# Fitting a minibinder to a YdhG-like protein

A tryptophan on a loop is the landmark of this site on a YdhG-like domain-containing protein from Gracilibacillus. The site also takes in several strands and a glycine-rich loop. The structures and outcomes described here all come from computation and, though plausible, have not been checked by experiment.

Target sequence: MSKESVEQYIEKHPKNIQEITVNLRQLILNTSSEWTEEIKWGMPSYSINKNICYLQASKNHVNLGFYHGAQLEDPHNLLGGTGKQMRHIRVKKMEDIDEDSLKLYVKNAIQLDQS

Starting binder, 69 residues: SDDFEGMTDEELEIMANDDLSALYIMLGKAPNDPEARAFIKANARSVLKVYKRIGNEKGIKQAEELLAQ

Predicted starting complex, target first:
């Protein structure tokens, strides 16, 4: 009763946000066969050894968040945030998704989790 | 030291507002999860520091309220 599915999470947002969230979800899942996907703290969360990344959808954007993002290299200047550890890439529309760049960040976050 | 060096006050405000909103939502969804609370508080302390740096009184009060929970 208290456990929302990732599909239910996506469906409660506007259609353009659903499209972005689905695309980012698939992008994350395609980077490794080892992901645990679950709703954690009210949002889709992805872990292998530790918490690695999450998807937080809002009315007008989706954040691809990194729990330990302060430790990630930012070669394309995509990371935002003011937290101690957390950083995110804000995606407002499908055109903001550069698949190769975002996969690089996710793969780097996986590497950080393994070290 | 200045952890936010190189960012304008406007950029810092936008990012801090987004972070604070995200942290409030996380707390609302997992109010009794010790791991969530530790993560939220660690990040909210840094967000508060940004609000103090730029003199955003409303952000200061909201971040302090989050930390007091």
């Amino acid at each position: 009763m208290s456990k929302e599915s990732v599909e239910q999470y996506i469906e409660k947002h506007p259609k353009n946000i659903q499209e972005i969230t689905v695309n980012l979800r698939q992008l994350i899942l395609n980077t490794s066969s080892e992901w645990t996907e679950e709703i954690k703290w009210g949002m889709p969360s992805y872990s292998i050894n530790k918490n690695i990344c999450y998807l937080q959808a809002s009315k007008n954007h989706v954040n691809l968040g990194f729990y330990h993002g302060a430790q990630l290299e930012d070669p394309h200047n995509l990371l935002g945030g003011t937290g101690k550890q957390m950083r995110h890439i804000r995606v407002k529309k499908m055109e903001d998704i550069d698949e190769d760049s975002l996969k690089l960040y996710v793969k780097n976050a996986i590497q950080l989790d393994q070290s | 030291s200045d952890d936010f060096e190189g960012m304008t006050d406007e950029e810092l405000e936008i990012m801090a507002n987004d972070d604070l909103s995200a942290l409030y939502i996380m707390l609302g969804k997992a109010p009794n999860d010790p791991e969530a609370r530790a993560f939220i508080k660690a990040n909210a302390r840094s967000v508060l520091k940004v609000y103090k740096r730029i003199g955003n009184e409303k952000g200061i009060k909201q971040a302090e309220e989050l930390l007091a929970q």

The binder meets the target mainly through its first two helices. Each round mutates the template, the best design so far. Mutations always refer to the binder.

## Round 1: Leu23→Phe + Phe39→Ile

What happens when helix 1 gains an aromatic ring and helix 2 loses one?

Prediction: Affinity is computed to be about the same, so the template stays. Phe23 keeps leucine's contact with the target's Met86 and adds Gly83. Ile39 still touches the target's Trp41 but loses Tyr67 and Met86. Gain and loss may cancel.

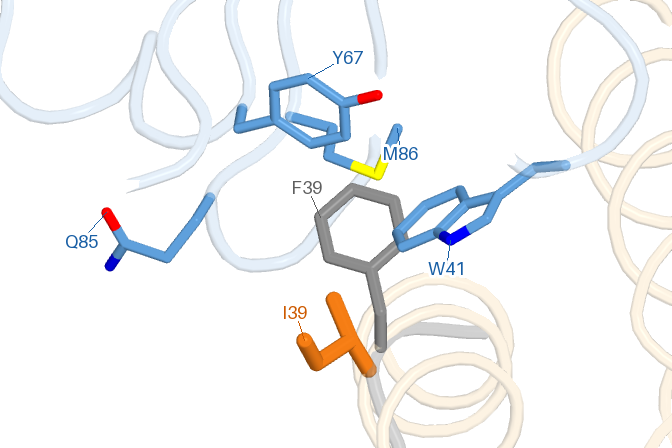
Phe39→Ile beside target Trp41, Tyr67 and Met86, with the old side chain gray, the new one orange and target residues blue. The close-ups each come from a single predicted structure, whose polar contacts are dashed; the description keeps to bonds found in a majority of the models.

## Round 2: Met15→Ile + Asn43→Leu

How does a branched hydrophobic residue in each helix fare?

Prediction: Predicted affinity is essentially unchanged, and neither mutation is kept. The binder shifts, with position 15 leaving the target's Gly80–Thr82 for His61, Arg90 and Lys92. Leu43 touches the target's Met86 but cannot make asparagine's hydrogen bonds to the Lys84–Met86 backbone. New contacts may compensate.

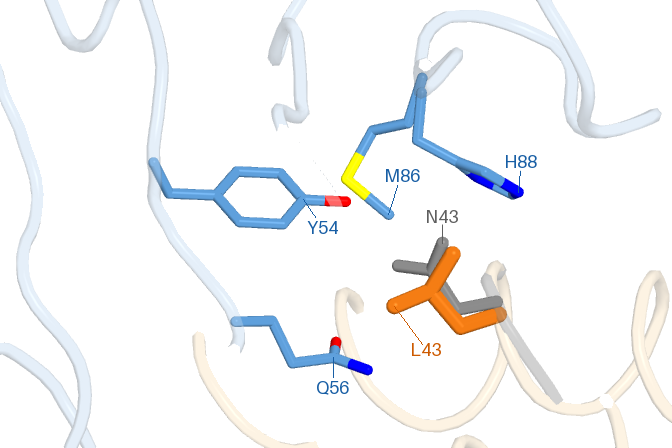
Asn43→Leu near target Tyr54, Gln56, Met86 and His88, with the old binder laid onto the new pose.

## Round 3: Asp19→Asn + Val47→Thr

What comes of an amide in helix 1 and a hydroxyl in helix 2?

Prediction: The pair is predicted to diminish binding sharply and is dropped. In the template, Asp19 hydrogen-bonds to the side chain and backbone of the target's Thr82, while Val47 rests against that threonine. The variant has no reliable placement, so lost charge and added polarity both remain suspects.

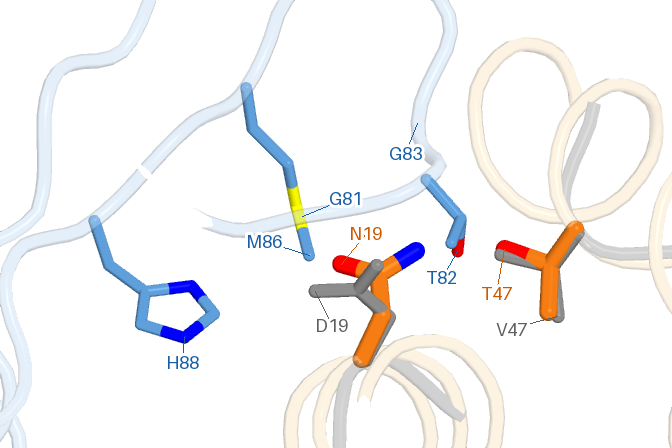
Asp19→Asn + Val47→Thr laid onto the template's pose, near target Thr82, Met86 and His88.

## Round 4: Ala22→Lys + Val47→His

What do larger, polar side chains do in the two helices?

Prediction: Predicted affinity is far lower, and the template stands. Ala22 only grazes the target's Gln56 and Met86, and Val47 lies against its Thr82. Either replacement could crowd the interface, but the modelled complex is too uncertain to tell.

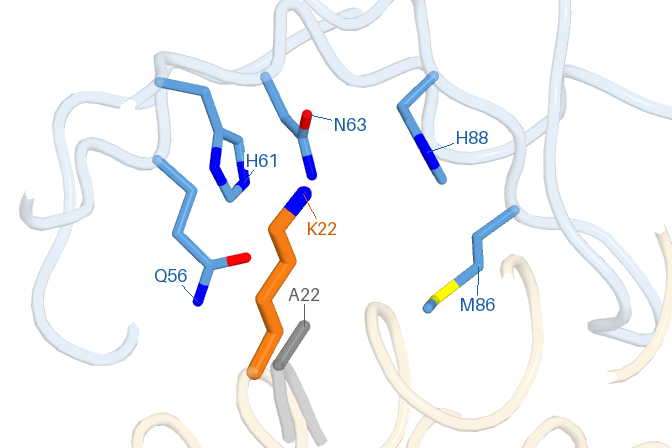
Ala22→Lys laid onto the template's pose, near target Gln56, Met86 and His88.

## Round 5: Asp18→Asn + Asn43→Val

What follows from neutralizing an acid in helix 1 and replacing an amide in helix 2?

Prediction: The combination is computed to be highly unfavorable and is discarded. Asp18 forms a salt bridge with the target's Arg90 and hydrogen bonds to Asn63 and His88. Asparagine cannot form that bridge, nor can valine make Asn43's side-chain hydrogen bonds. No dependable pose emerges.

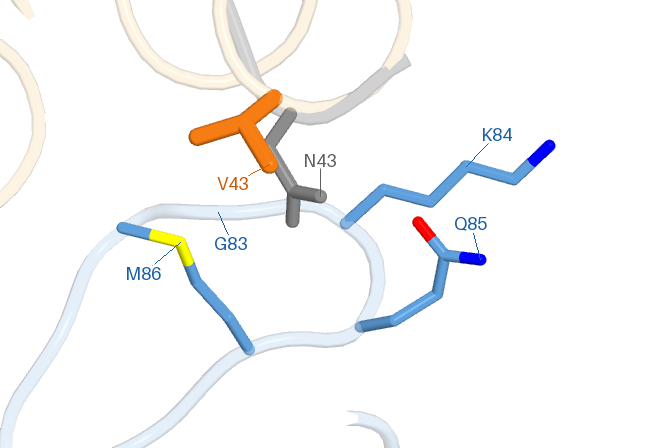
Asn43→Val laid onto the template's pose, beside target Gly83–Met86.

## Round 6: Glu35→Asp + Ala36→Ile

How does helix 2 respond to a shorter acid and a bulkier neighbor?

Prediction: Predicted affinity is much lower, so both are left behind. Glu35 reaches the target's Lys40, Trp41 and Asn51, whereas Asp35 holds no steady contact, perhaps being too short. Ile36 still touches the tryptophan, but the binder's Asp33 and Phe39 lose their contacts with it.

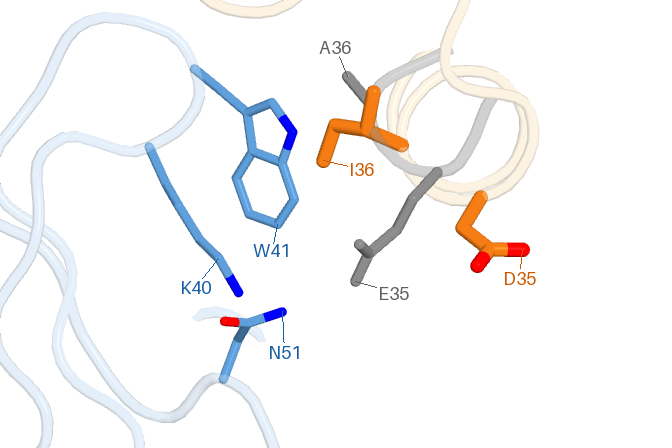
Glu35→Asp + Ala36→Ile beside target Lys40, Trp41 and Asn51.

## Round 7: Ala36→Phe

What does an aromatic ring do at this position in helix 2?

Prediction: It is predicted to boost binding, and Phe36 enters the template. Alanine touches only the target's Trp41, while phenylalanine also reaches Tyr67, as the binder's Met26 now does. Fuller packing against these aromatic residues probably accounts for the gain.

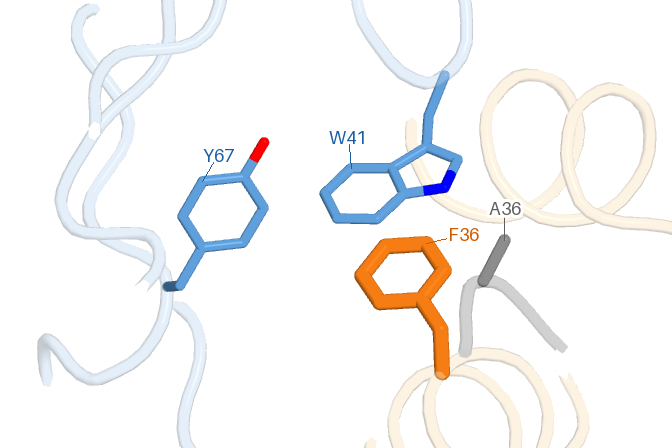
Ala36→Phe beside target Trp41 and Tyr67.

## Round 8: Asp19→Glu + Ala30→Asn

What about a longer acid in helix 1 and an amide in the loop after it?

Prediction: Computed affinity is far lower, and the template is retained. Asp19 hydrogen-bonds to the target's Thr82, while Ala30 only brushes Trp41. Glutamate keeps the charge but may overshoot the threonine, though without a trustworthy pose Asn30 cannot be cleared.

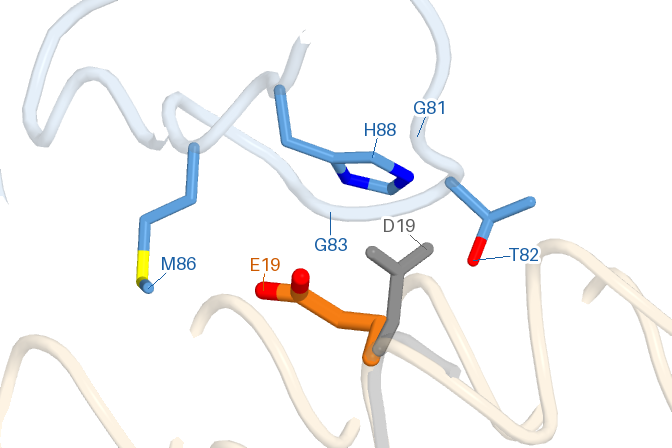
Asp19→Glu laid onto the template's pose, near target Gly81–Gly83 and His88.

## Round 9: Ala16→Ser + Leu20→Val

What is the effect of adding a hydroxyl and trimming a leucine in helix 1?

Prediction: Predicted affinity is higher, and both mutations join the template. Ser16 hydrogen-bonds to the target's Thr82, which alanine scarcely touches. The binder's Asp19 trades its bond to that side chain for one to the target's Gly83 backbone. Position 20 has no steady target contact either way, making serine the likelier contributor, though it is not tested alone.

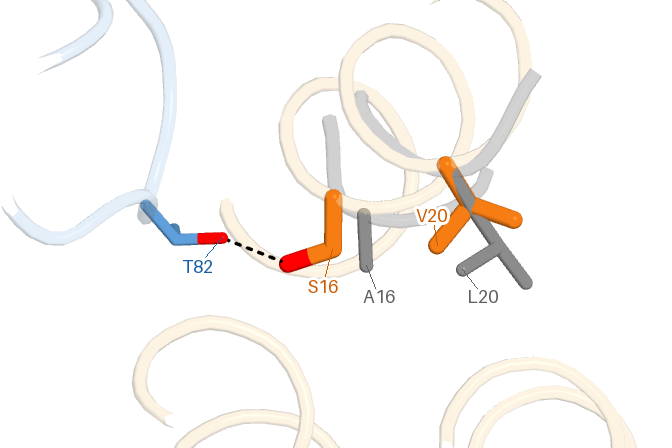
Ala16→Ser + Leu20→Val, with target Thr82.

## Round 10: Asn43→His

How does an imidazole ring compare with the amide in helix 2?

Prediction: This single mutation is computed to be strongly unfavorable, so Asn43 stays. Its compact amide hydrogen-bonds to the target's Lys84–Met86 backbone. Histidine can also donate and accept hydrogen bonds, but probably not with the same geometry, and the binder finds no convincing position.

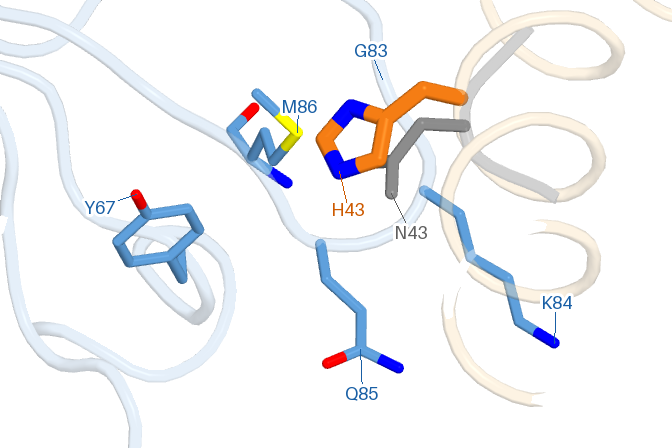
Asn43→His laid onto the template's pose, near target Tyr67 and Gly83–Met86.

## Round 11: Asp18→Pro + Lys29→Glu

What do a proline and a charge reversal do to helix 1?

Prediction: Together they are predicted to diminish binding and are not adopted. Pro18 touches the target's Arg90 but forfeits aspartate's salt bridge to it and hydrogen bonds to His61 and His88. Glu29 lies against the target's Trp41 and Gly42 as lysine does, so position 18 seems the likelier cause.

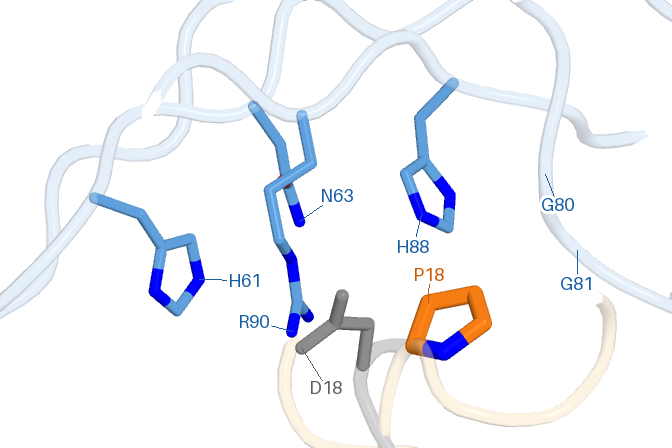
Asp18→Pro among target His61, His88 and Arg90.

## Round 12: Asp19→Asn + Phe36→His

What results from an amide in helix 1 and a more polar ring in helix 2?

Prediction: Predicted affinity is much lower, leaving the template in place. Asp19 bonds to the target's His88 and Thr82–Gly83 backbone, while Phe36 lies against Trp41 and Tyr67. Both sets of contacts could suffer, but the variant's placement is too doubtful to show which does.

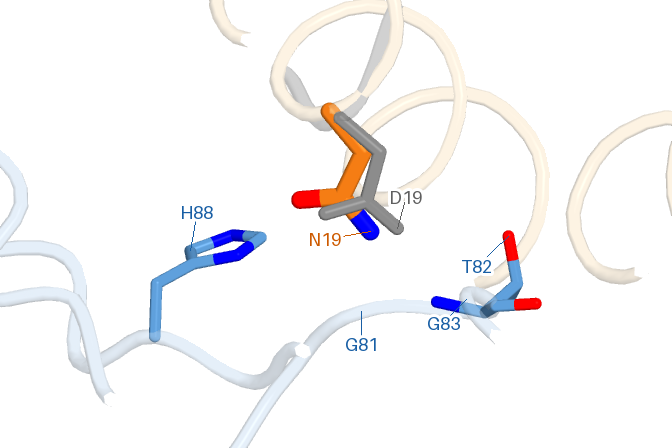
Asp19→Asn laid onto the template's pose, near target Thr82, Gly83 and His88.

## Round 13: Lys29→Ile + Phe39→Met

How do nonpolar, nonaromatic replacements in both helices perform?

Prediction: They are computed to be very unfavorable and are set aside. Lys29 lies along the target's Trp41 and Gly42, which Ile29 barely reaches. Phe39 contacts the target's Tyr67, His68, Gln85 and Met86, whereas Met39 only skims Tyr67 and Gln85. Looser packing probably explains the loss.

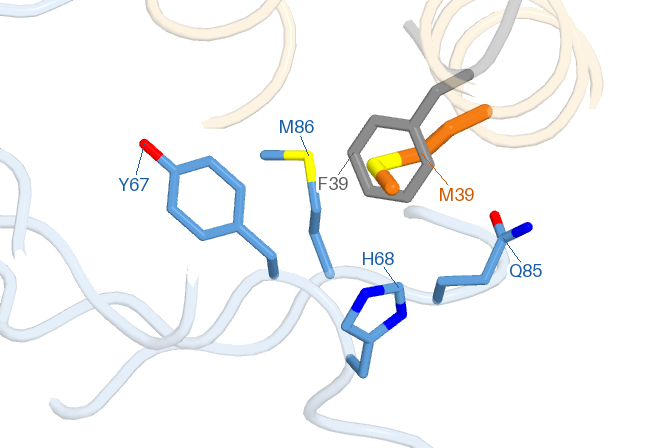
Phe39→Met beside target Tyr67, His68, Gln85 and Met86.

## Round 14: Asn43→Tyr + Ser46→Gln

What happens when two polar residues in helix 2 grow larger?

Prediction: Computed affinity is far lower, and neither is carried forward. The binder adopts a different pose. Tyr43 hydrogen-bonds to the target's Tyr54 and Gln56 instead of the Lys84–Met86 backbone, and Gln46 bonds to its Gly81 backbone instead of Thr82. The larger side chains may not fit the original arrangement.

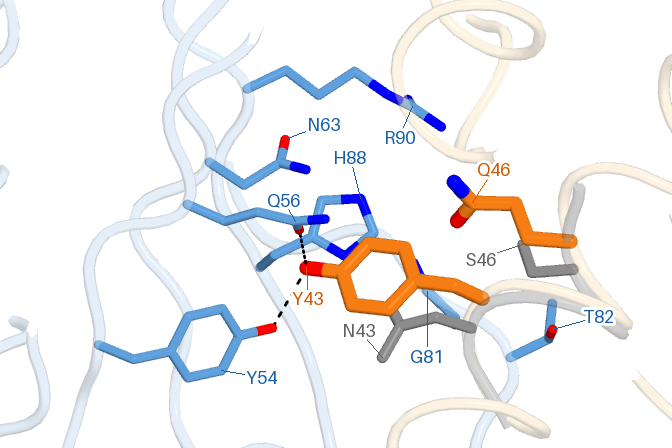
Asn43→Tyr + Ser46→Gln near target Tyr54, Gln56 and Gly81, with the old binder laid onto the new pose.

## Round 15: Ile14→Val + Asp19→Tyr

How does helix 1 take a smaller hydrophobic residue and a ring in place of an acid?

Prediction: The pair is predicted to diminish binding greatly, so the template holds. Ile14 touches the target's Arg90, and Asp19 bonds to its His88 and Thr82–Gly83 backbone. Tyrosine is the more drastic change, but the variant yields no credible pose to confirm its role.

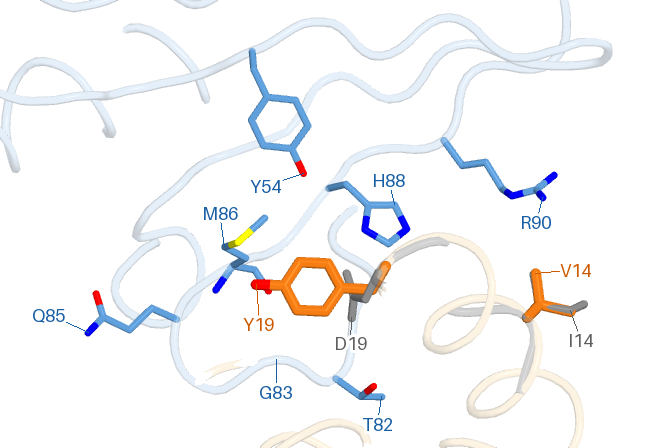
Ile14→Val + Asp19→Tyr laid onto the template's pose, near target Thr82, His88 and Arg90.

## Round 16: Phe4→Tyr + Phe36→Ala

What comes of a hydroxyl in the N-terminal loop and a return to alanine in helix 2?

Prediction: Predicted affinity is higher, and this variant becomes the template. Tyr4 keeps phenylalanine's packing against the target's Thr82 and adds a hydrogen bond to its backbone. Ala36 retains the target's Trp41 but gives up Tyr67. The new bond may help, although the mutations are not separated, and the ring that helps in round 7 is dispensable here.

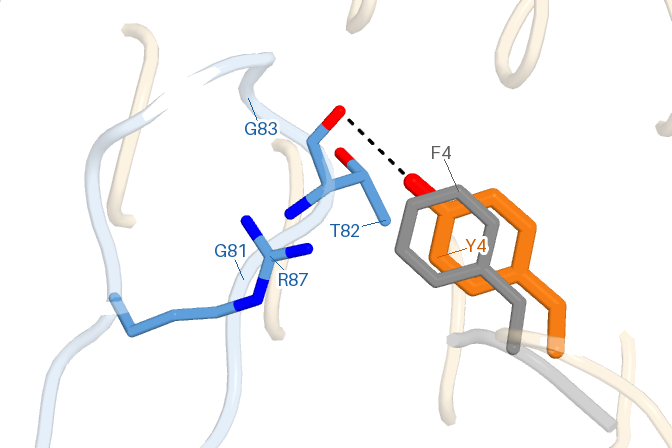
Phe4→Tyr beside target Gly81–Gly83 and Arg87.

## Round 17: Tyr4→Ala + Leu23→Phe

What if the N-terminal loop loses its ring while helix 1 gains one?

Prediction: Modelled affinity is much lower, and both are rejected. Ala4 loses hold of the target's Thr82, and Phe23 leaves Met86 to graze Gln56. The binder's Asn43 also loses contacts. Since Phe23 is tolerated in round 1, losing tyrosine may matter more, though the backgrounds differ.

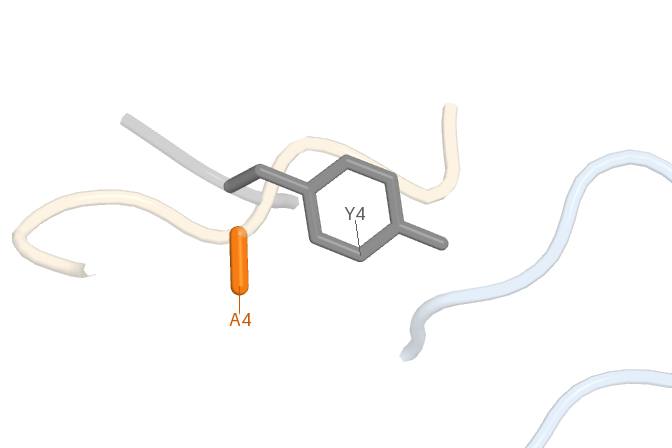
Tyr4→Ala, with the old binder laid onto the new pose and no target residue close enough to draw.

## Round 18: Tyr4→Phe + Met15→Asp

What follows from removing the loop's hydroxyl and adding an acid to helix 1?

Prediction: Predicted affinity hardly moves, so the template is unchanged. Phe4 still rests on the target's Thr82 but loses the hydrogen bond. Asp15 keeps methionine's contacts with the target's Gly80 and Gly81, drops Thr82, and bonds to the Gly81 backbone. One bond may offset the other.

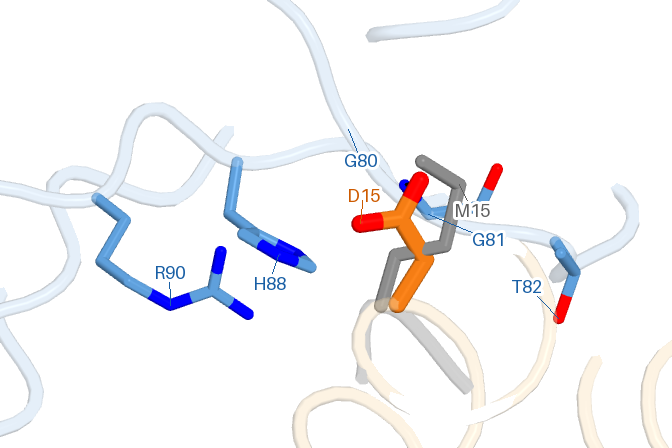
Met15→Asp beside target Gly80–Thr82.

## Round 19: Asp19→Asn + Met26→Tyr

How do an amide and an aromatic ring fare together in helix 1?

Prediction: They are computed to be highly unfavorable and are not kept. Met26 fits against the target's Trp41 and Met43, and Asp19 bonds to its His88 and Thr82–Gly83 backbone. As with every Asn19 variant, no reliable pose appears, suggesting that the carboxylate matters, although Tyr26 may contribute.

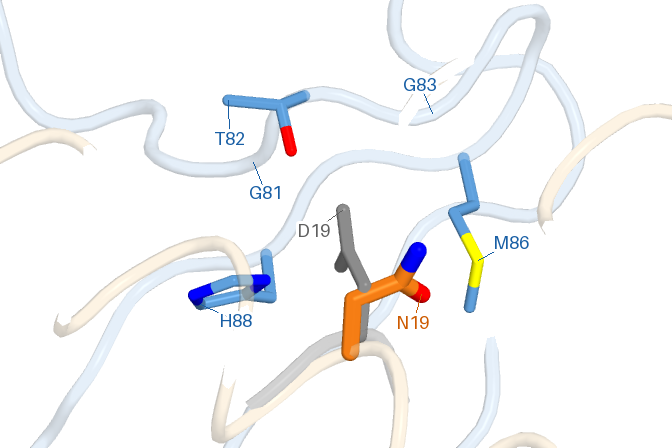
Asp19→Asn laid onto the template's pose, near target Thr82, Gly83 and His88.

## The resulting design

The best design comes from round 16 and differs from the start by Phe4→Tyr + Ala16→Ser + Leu20→Val. Its predicted affinity is far higher, and its interface is modelled with confidence.

Final binder: SDDYEGMTDEELEIMSNDDVSALYIMLGKAPNDPEARAFIKANARSVLKVYKRIGNEKGIKQAEELLAQ

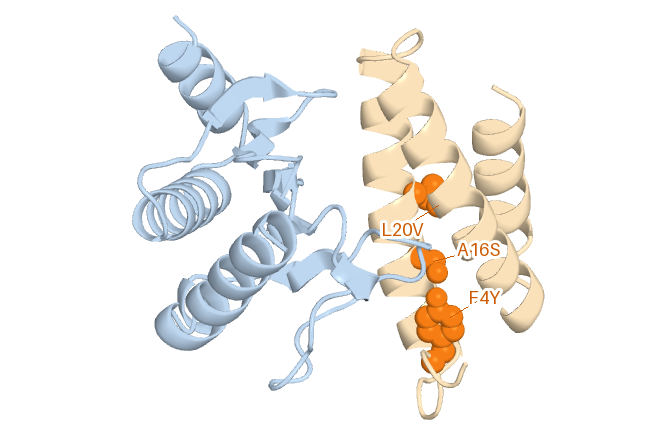
The whole final complex, with the target pale blue, the binder pale orange and side chains that differ from the start as orange spheres.

## What does this target want from a binder?

Along the target's Gly80–Met86 loop, the predictions favor compact hydrogen-bonding side chains at binder positions 16, 19, 43 and 46: serine, aspartate, asparagine and serine. Every variant replacing Asp19 has far lower predicted affinity, though each carries a second mutation. Histidine at 43 is unfavorable by itself, while leucine is tolerated alongside Ile15 in a shifted pose. An aromatic ring at binder position 4 suits the target's Thr82.

Around the target's Trp41, the predictions favor packing by the binder's Met26, Lys29 and Phe39, with alanine or phenylalanine at 36. They also favor acids that reach nearby positive charges: the binder's Asp18 for the target's Arg90, and Glu35 for its Lys40.

The changes to avoid, judging mostly from paired mutations, are altering the charge or length of the binder's key acids, stripping the ring from position 4, placing a ring at 43, and making Val47 polar.